Tuning a minibinder against a bacterial acetyltransferase

The starting design is a 91-residue minibinder that lays its third and fourth helices against a bacterial [ribosomal protein bS18]-alanine N-acetyltransferase.

The binder starts with this sequence: GIEELAEKLVRALREIEKELSKVSGKKEKQKILDKAKRYVEGFVRSAKRLGASNATIRRYLLKVLKRILELFKKGKSFIIRVVVFLARRLR

The target has this sequence: MNYLLRPMTVEDIMQVVEIEKQSFSTPWSSYAFHCELADNEFAHYLIVTSEESPQKVLGYGGMWIILDEVHITNIAIAPQYRGQKLGEFLLAGMLALALQKKAARITLEVRASNTRAQKLYRKMGFKPAGVRPGYYADTNEDALIMWKELQE

Structure prediction before any mutation:
């Protein structure tokens, strides 16, 4: 299976919302994703797909690039495709785009209990930088804040 | 309406940026940033009282963000991070 990254379009939103519902307790609506693509000049969204089925959404990631800082909004892989390093593939593509846009640093939040994602982010050069207490309303779980310095 | 609230927020954040530029202590800066956070949160609450959806409120916060980026021109202002953080939390 040969995987690809491409920009998200409005035609992807229905599949993205399905993955969103499977991945988050408070999923974004179809309308929210439409607004991101139409009205948010800072937003950059990528789709993971395959050469064999380029219309099928396997995962997606989004970020806002503002001045020299990148803020990751979402990273999600469809449940049936997890465990195949697609999250790493997607994050690498997001980092490459951030570098292309001359960003100096990139940040995300991750659940304190999500040790698998934290290991991936540390592997990719993100470092812990703080905690947002009770950030995730569904479980009242803390978010770990992580930053990666880009450039050189 | 919500447009007027957004214009008021821009003006308030501009004044808060002036306050922030006059201090050098981390503790004093944090107090001023907490003030900025309260103003953005107040905008969000007021917009919700007017019936705006989270997506609509986020859209207006992005307009505020564009405006303060223009006004703060040399801006690696921490106020920009405050606005970005609160806009991102709207689900």
């Amino acid at each position: 299976m040969n995987y690809l990254l491409r920009p998200m379009t409005v035609e992807d939103i229905m599949q993205v919302v399905e993955i969103e519902k499977q991945s988050f307790s408070t999923p974004w609506s179809s309308y929210a994703f439409h607004c991101e693509l139409a009205d948010n000049e800072f937003a950059h969204y990528l789709i993971v797909t395959s050469e064999e089925s380029p219309q099928k959404v396997l995962g997606y990631g989004g970020m806002w690039i503002i001045l020299d800082e990148v803020h990751i909004t979402n990273i999600a892989i469809a449940p049936q495709y997890r465990g195949q390093k697609l999250g790493e593939f997607l994050l690498a593509g997001m980092l490459a785009l951030a570098l292309q846009k001359k960003a100096a640093r990139i940040t995300l939040e991750v659940r304190a209990s999500n040790t698998r994602a934290q290991k991936l982010y540390r592997k990719m050069g993100f470092k812990p930088a703080g905690v947002r207490p009770g950030y995730y309303a569904d479980t009242n779980e803390d978010a770990l804040i992580m930053w990666k310095e880009l450039q050189e | 309406g919500i447009e007027e609230l957004a214009e008021k927020l821009v003006r308030a954040l501009r004044e808060i940026e002036k306050e922030l530029s006059k201090v050098s202590g981390k503790k004093e800066k944090q107090k001023i940033l907490d003030k900025a956070k309260r103003y953005v949160e107040g905008f969000v609450r007021s917009a919700k009282r007017l019936g705006a959806s989270n997506a609509t409120i986020r859209r207006y916060l992005l307009k505020v963000l564009k405006r303060i980026l223009e006004l703060f021109k040399k801006g690696k202002s921490f106020i920009i991070r405050v606005v970005v953080f609160l806009a991102r939390r709207l689900r």

The binder's third helix crosses a hydrophobic patch formed by target Phe42, Trp64 and Ile66. Its fourth helix lies along the target's strands, reaching the acidic Asp68, Glu69 and Glu109. All structures and binding effects here are computed, and none is measured. Each mutant is made from the best design so far, called the working design, and compared with it.

Binder Arg59, in the third helix, rests against target Asp39. Is it true that Arg59Asn would impair recognition? No, predicted recognition stays about steady, and the working design is unchanged. Asparagine only grazes target Cys35 and Asp39, which suggests that the long arginine contributes little here.

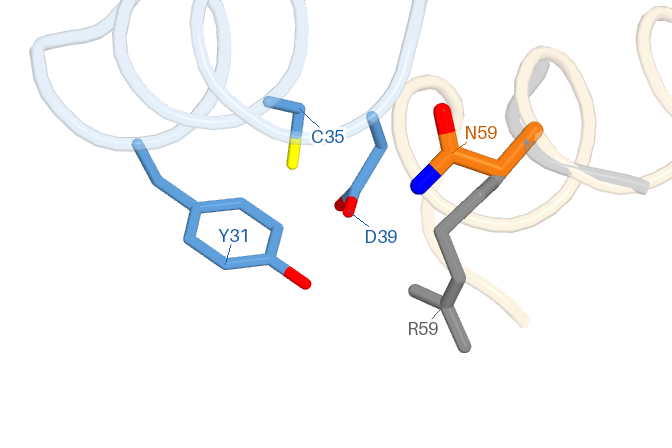
Arg59Asn beside target Tyr31, Cys35 and Asp39, with the old side chain gray, the new one orange and target residues blue. Dashes in these pictures mark polar contacts in a single prediction; the text goes by what most predictions agree on, which may be fewer bonds.

Further along that helix, binder Leu65 sits on target Phe42 and Ile66. If we introduce Leu65Asn, should we expect improvement? No, expect a steep decline. Asparagine keeps only a faint touch on target Ile66, and binder Lys76 and Val84 lose contacts too. A polar amide is probably a poor cover for this greasy surface.

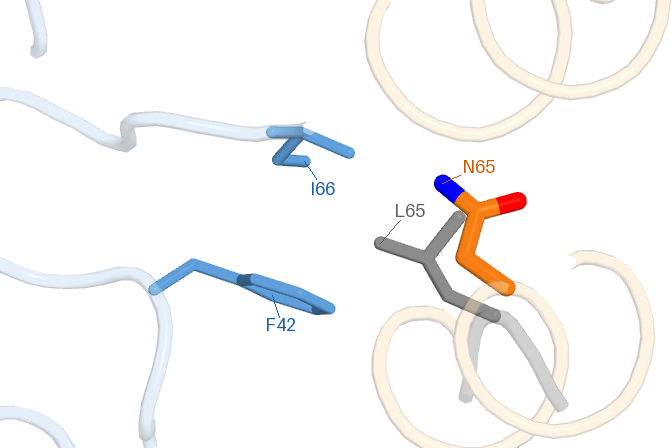
Leu65Asn with target Phe42 and Ile66.

In the fourth helix, binder Arg88 lies against target Trp64 and His71, hydrogen-bonds to the Ile72 backbone and forms a salt bridge with Glu109. Binder Arg89 leans on target Tyr135. Would you keep or drop a mutant with Arg88Tyr and Arg89Tyr? Drop it, as predicted binding suffers badly. Tyr88 trades the old contacts for target Thr73 and Tyr135, while Tyr89 stays on Tyr135. Rigid rings may fit less well than flexible arginines, but neither substitution can be blamed alone.

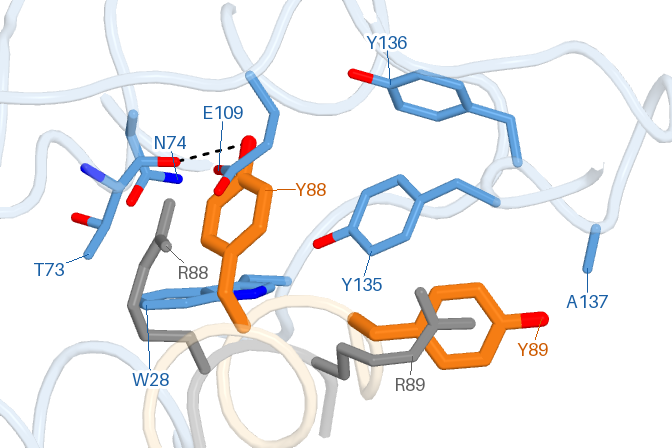
Arg88Tyr and Arg89Tyr near target Thr73, Glu109 and Tyr135.

Binder Arg58, in the third helix, lies against target Trp28 and Trp64. Would the Arg58Tyr mutant and the working design bind about equally? No, the mutant is predicted to bind worse. Tyrosine touches both rings and adds hydrogen bonds to target Glu36 and Trp64, but the binder loses contacts with target Tyr31 and Ile66. Accommodating the ring may disturb the fit elsewhere.

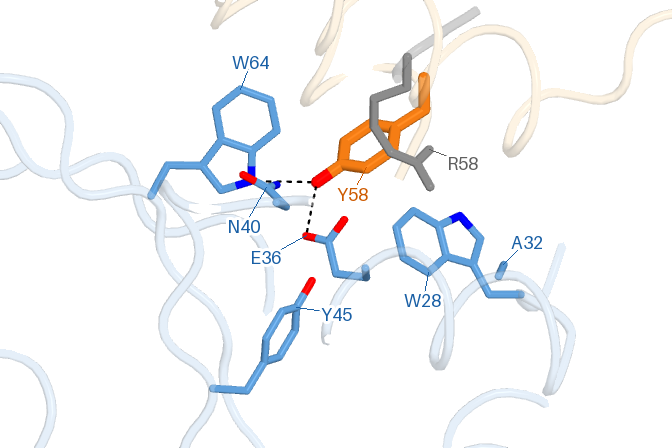
Arg58Tyr among target Trp28, Glu36 and Trp64.

In the fourth helix, binder Val84 meets target Ile66 and His71, and binder Arg89 meets target Tyr135. What is your call on Val84Gln with Arg89Met: keep, cut or indifferent? Cut, because modelled binding is far worse. Both new residues retain those partners, and glutamine adds a hydrogen bond to His71, though binder Lys76 loses its salt bridge. The cost could come from burying a polar group, removing a charge, or both.

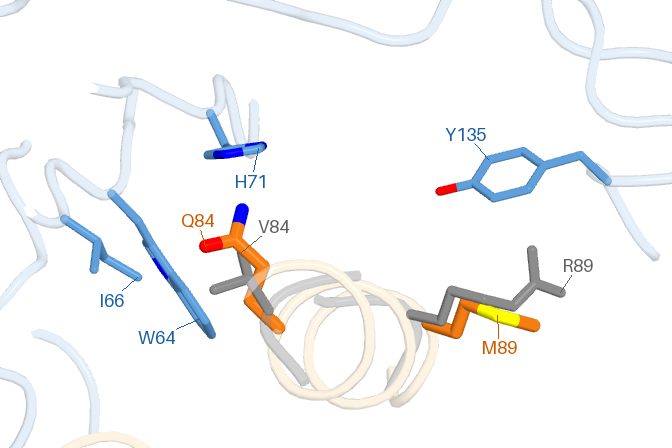
Val84Gln and Arg89Met with target Ile66, His71 and Tyr135.

Arg59Lys preserves the positive charge of the binder residue resting on target Asp39. If your budget covers only mutants that improve binding, does it qualify? It doesn't, since computed binding is flat. Lysine makes a salt bridge with Asp39, but as with asparagine, the position seems to matter little. Arginine stays.

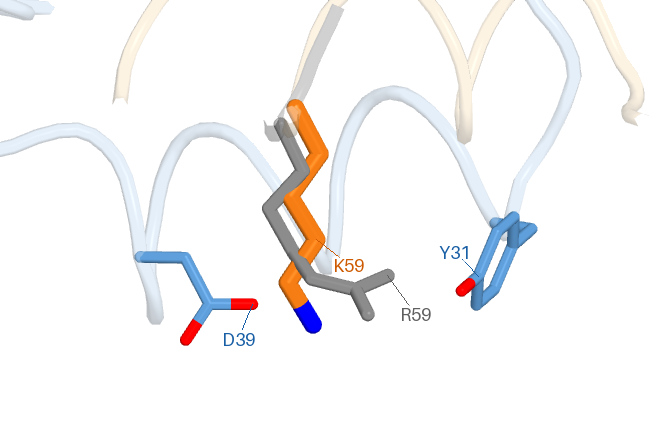
Arg59Lys beside target Tyr31 and Asp39.

Binder Arg81, in the fourth helix, pairs with target Glu69 and touches Trp147, close to the target's similarly charged Arg105. Is it fair to say that Arg81Trp would impair recognition? Yes, recognition is predicted to weaken. Tryptophan settles against target Ile66, Leu67 and Glu69, without the salt bridge or the Trp147 contact. Those losses apparently outweigh any relief from repulsion.

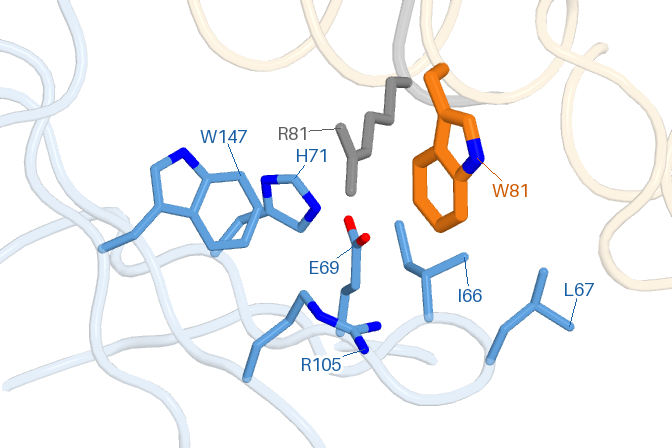
Arg81Trp among target Ile66, Leu67, Glu69, Arg105 and Trp147.

The binder's terminal Arg91 forms a salt bridge with target Glu20 and rests on Trp28. Should we expect Arg91Phe to help? No, a decline is expected. Phenylalanine touches target Trp28 and Glu36 but cannot pair with Glu20, suggesting that charge is useful in this tail.

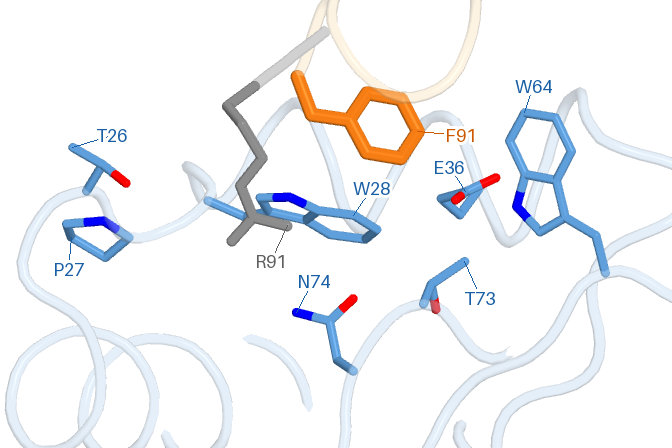
Arg91Phe near target Thr26, Trp28 and Glu36.

Binder Ser77, early in the fourth helix, has no lasting contact with the target. Would you keep Ser77Arg or drop it? Keep it, as predicted binding improves, and this becomes the working design. Arginine forms salt bridges with target Asp68 and Glu69, despite nearby Arg105. Binder Lys76 switches from target Asp68 to Leu67, and binder Ile80 takes over from Leu65 and Val84 on target Ile66. The gain plausibly comes from a long, positive side chain reaching acids that serine cannot.

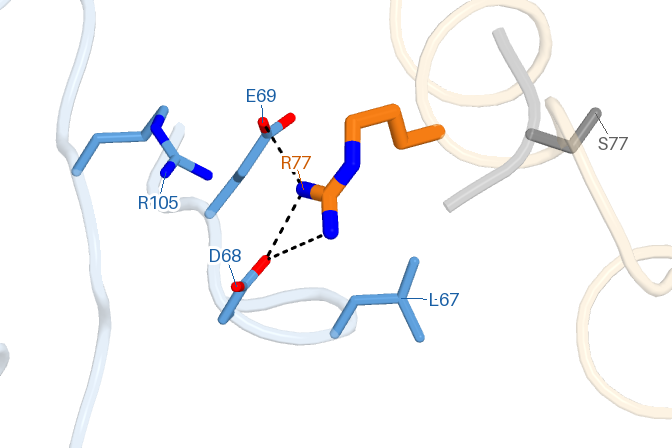
Ser77Arg with target Leu67, Asp68, Glu69 and Arg105.

Binder Leu69, in the third helix, covers target Phe42, Ile66 and Leu67, while binder Arg88 now engages target Ile72, Thr73 and Glu109. A mutant with Leu69Phe and Arg88Leu binds about as well as the working design: true or false? True, by prediction, and it is not carried forward. Phenylalanine touches only target Leu67, and the new leucine lies on target Trp64 and Thr73. The Glu109 salt bridge seems dispensable here, although one substitution could be offsetting the other.

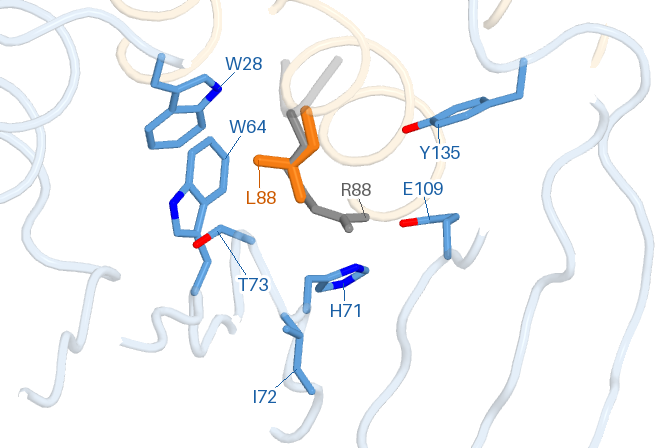
Arg88Leu near target Trp64, Thr73 and Glu109.

Binder Lys76, in the fourth helix, now leans on target Leu67. Is Lys76Tyr one to keep, cut or shrug at? Cut it, because computed binding worsens. Tyrosine finds no stable partner, and binder Ile80 comes off target Ile66 as other contacts shift. A flexible, positive side chain may better suit this spot near the target's acidic residues.

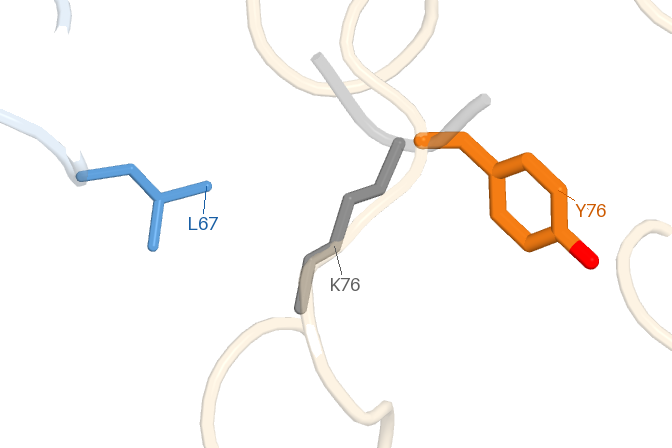
Lys76Tyr beside target Leu67.

Binder Leu62, in the third helix, nestles against target Asn40, Phe42 and Trp64. If only improvements earn a place, does Leu62Tyr get one? No, predicted binding is about level. Tyrosine hydrogen-bonds to target Glu36 and touches Asp39, Asn40 and Trp64, but leaves Phe42. The gains and losses may cancel.

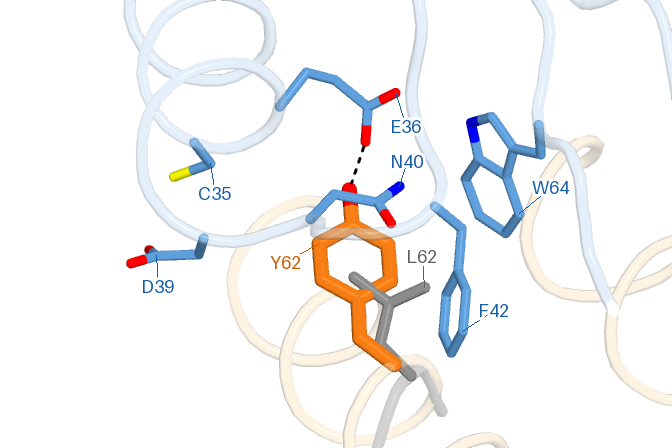
Leu62Tyr among target Glu36, Asp39, Asn40, Phe42 and Trp64.

Leu62Ala changes that same leucine, with its contacts to target Asn40, Phe42 and Trp64. Would it impair recognition? No, predicted recognition improves, and Ala62 joins Arg77 in the working design. Alanine touches only target Trp64, but binder Ala55 gains target Ala32, and binder Arg59 gains target Cys35 and Asp39. A small residue may let the helix settle closer, whereas tyrosine perhaps pays for its extra bulk with its hydrogen bond.

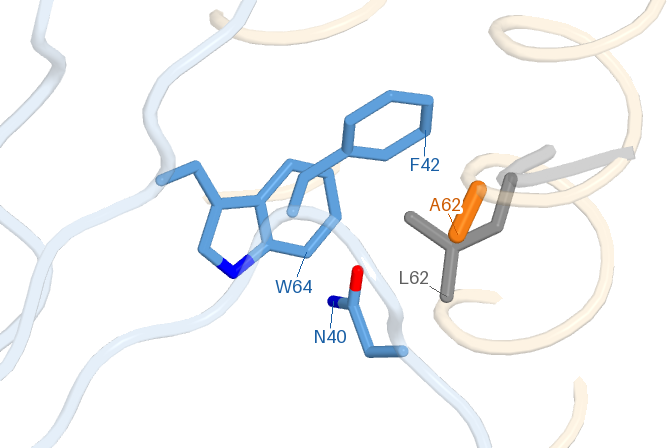
Leu62Ala with target Asn40, Phe42 and Trp64.

Binder Leu65 now touches target Phe42, Trp64 and Ile66, and binder Arg88 bonds to the target's Ile72 backbone and Glu109. If we introduce Leu65Val and Arg88Lys together, should the binder improve? Yes, improvement is expected, and both enter the working design. Valine holds target Phe42 and Ile66, offering the hydrophobic surface that asparagine lacks. Lysine retains the salt bridge and lies along target His71 and Thr73, while the backbone of binder Arg89 gains a hydrogen bond to target Tyr135. The smaller side chains may fit more comfortably, but the credit cannot be divided between them.

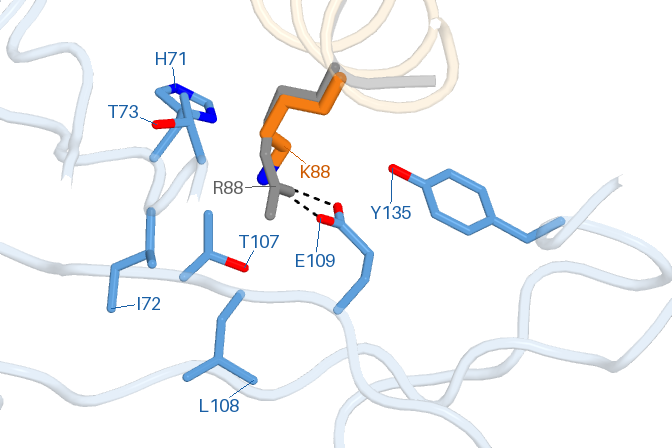
Arg88Lys near target His71, Thr73, Glu109 and Tyr135.

Binder Arg77 pairs with target Asp68 and Glu69. Would you keep or drop Arg77Lys? Either would do, as modelled binding hardly shifts, so arginine stays. Lysine retains the Asp68 salt bridge and touches target Leu67. A positive charge with enough reach seems to matter more than which residue supplies it.

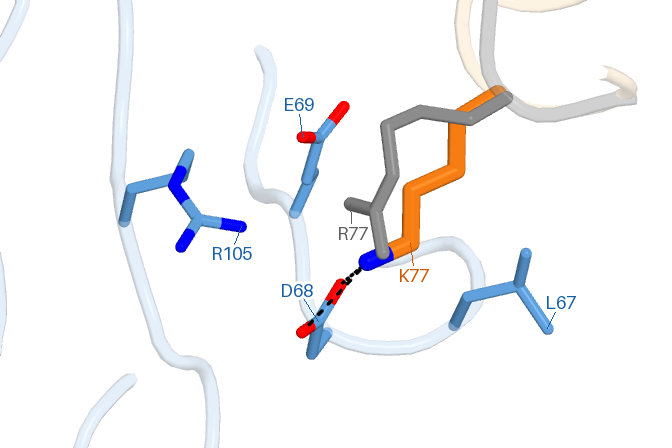
Arg77Lys with target Leu67, Asp68, Glu69 and Arg105.

Binder Arg59 now touches target Cys35 and pairs with Asp39, while binder Arg81 still engages target Glu69 and Trp147. Would Arg59Met with Arg81Trp leave binding about equal? No, this mutant is predicted to bind worse. Methionine rests on target Asp39 and tryptophan on target His71 and Trp147, with neither salt bridge surviving. Arg81Trp is the likelier cause, given its earlier effect alone and the tolerance of position 59.

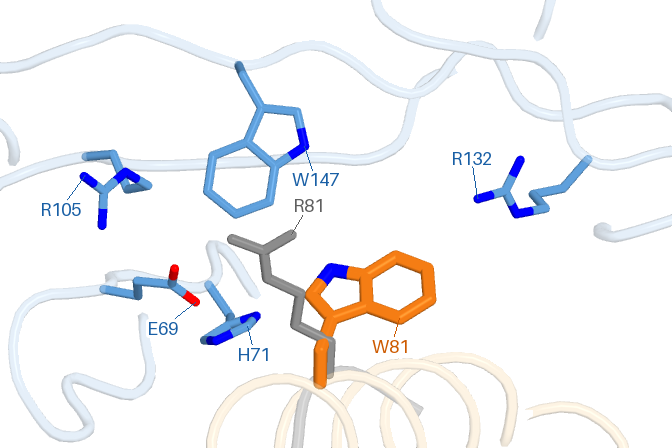
Arg81Trp near target Glu69, His71 and Trp147.

Binder Lys88 lies along target His71 and Thr73 and pairs with Glu109, while Leu90 in the binder's tail just brushes target Trp28. What is your call on Lys88Gln with Leu90Glu? Indifferent, since predicted binding is flat, and the working design stands. Glutamine hydrogen-bonds to target Thr73 and the His71 backbone, and glutamate finds no steady partner. Binder Arg58 gains a salt bridge as binder Arg91 loses one, so new polar contacts may balance those given up.

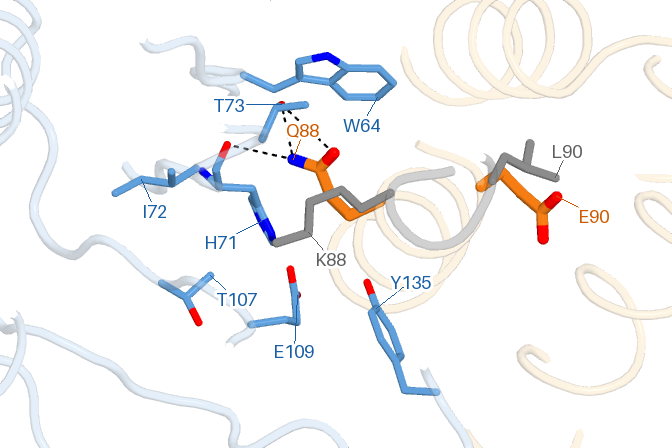
Lys88Gln and Leu90Glu with target His71, Thr73, Glu109 and Tyr135.

The best design overall carries Leu62Ala, Leu65Val, Ser77Arg and Arg88Lys. It is predicted to bind far better than the start, and its interface is modelled with confidence.

Its sequence is: GIEELAEKLVRALREIEKELSKVSGKKEKQKILDKAKRYVEGFVRSAKRLGASNATIRRYLAKVVKRILELFKKGKRFIIRVVVFLAKRLR

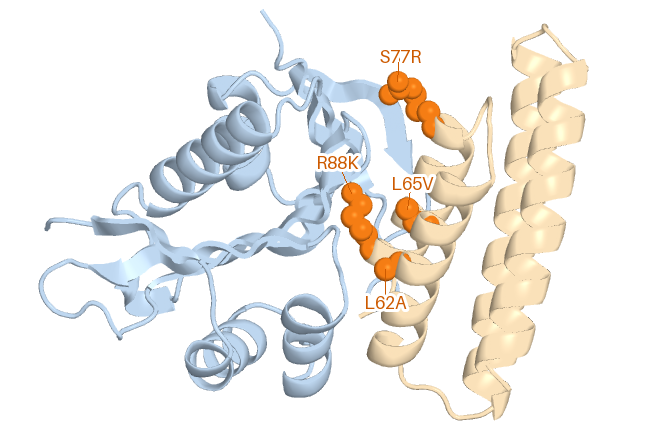
The final complex, with the target pale blue, the binder pale orange and the side chains that differ from the start as orange spheres.

Against this target, the predictions favor compact, nonpolar side chains over the patch of Phe42, Trp64 and Ile66. The binder supplies alanine at 62, valine at 65 and leucine at 69, with Ile80 and Val84 alongside. Around that core they favor long, positive side chains: arginine or lysine at binder position 77 for target Asp68, binder Arg81 for target Glu69, and binder Arg91 for target Glu20. They also favor retaining binder Lys76, and binder Arg58 against the target's tryptophans.

Binder position 59 is forgiving. Position 88 holds lysine in the best design but accepts leucine or glutamine in combination with other substitutions. Binder Arg89 is safest left on target Tyr135, though it is never changed alone. The predictions argue against asparagine at binder position 65 and against the aromatic replacements tried at 58, 76, 81 and 91. With less certainty about the cause, they also disfavor glutamine at 84 and paired tyrosines at 88 and 89.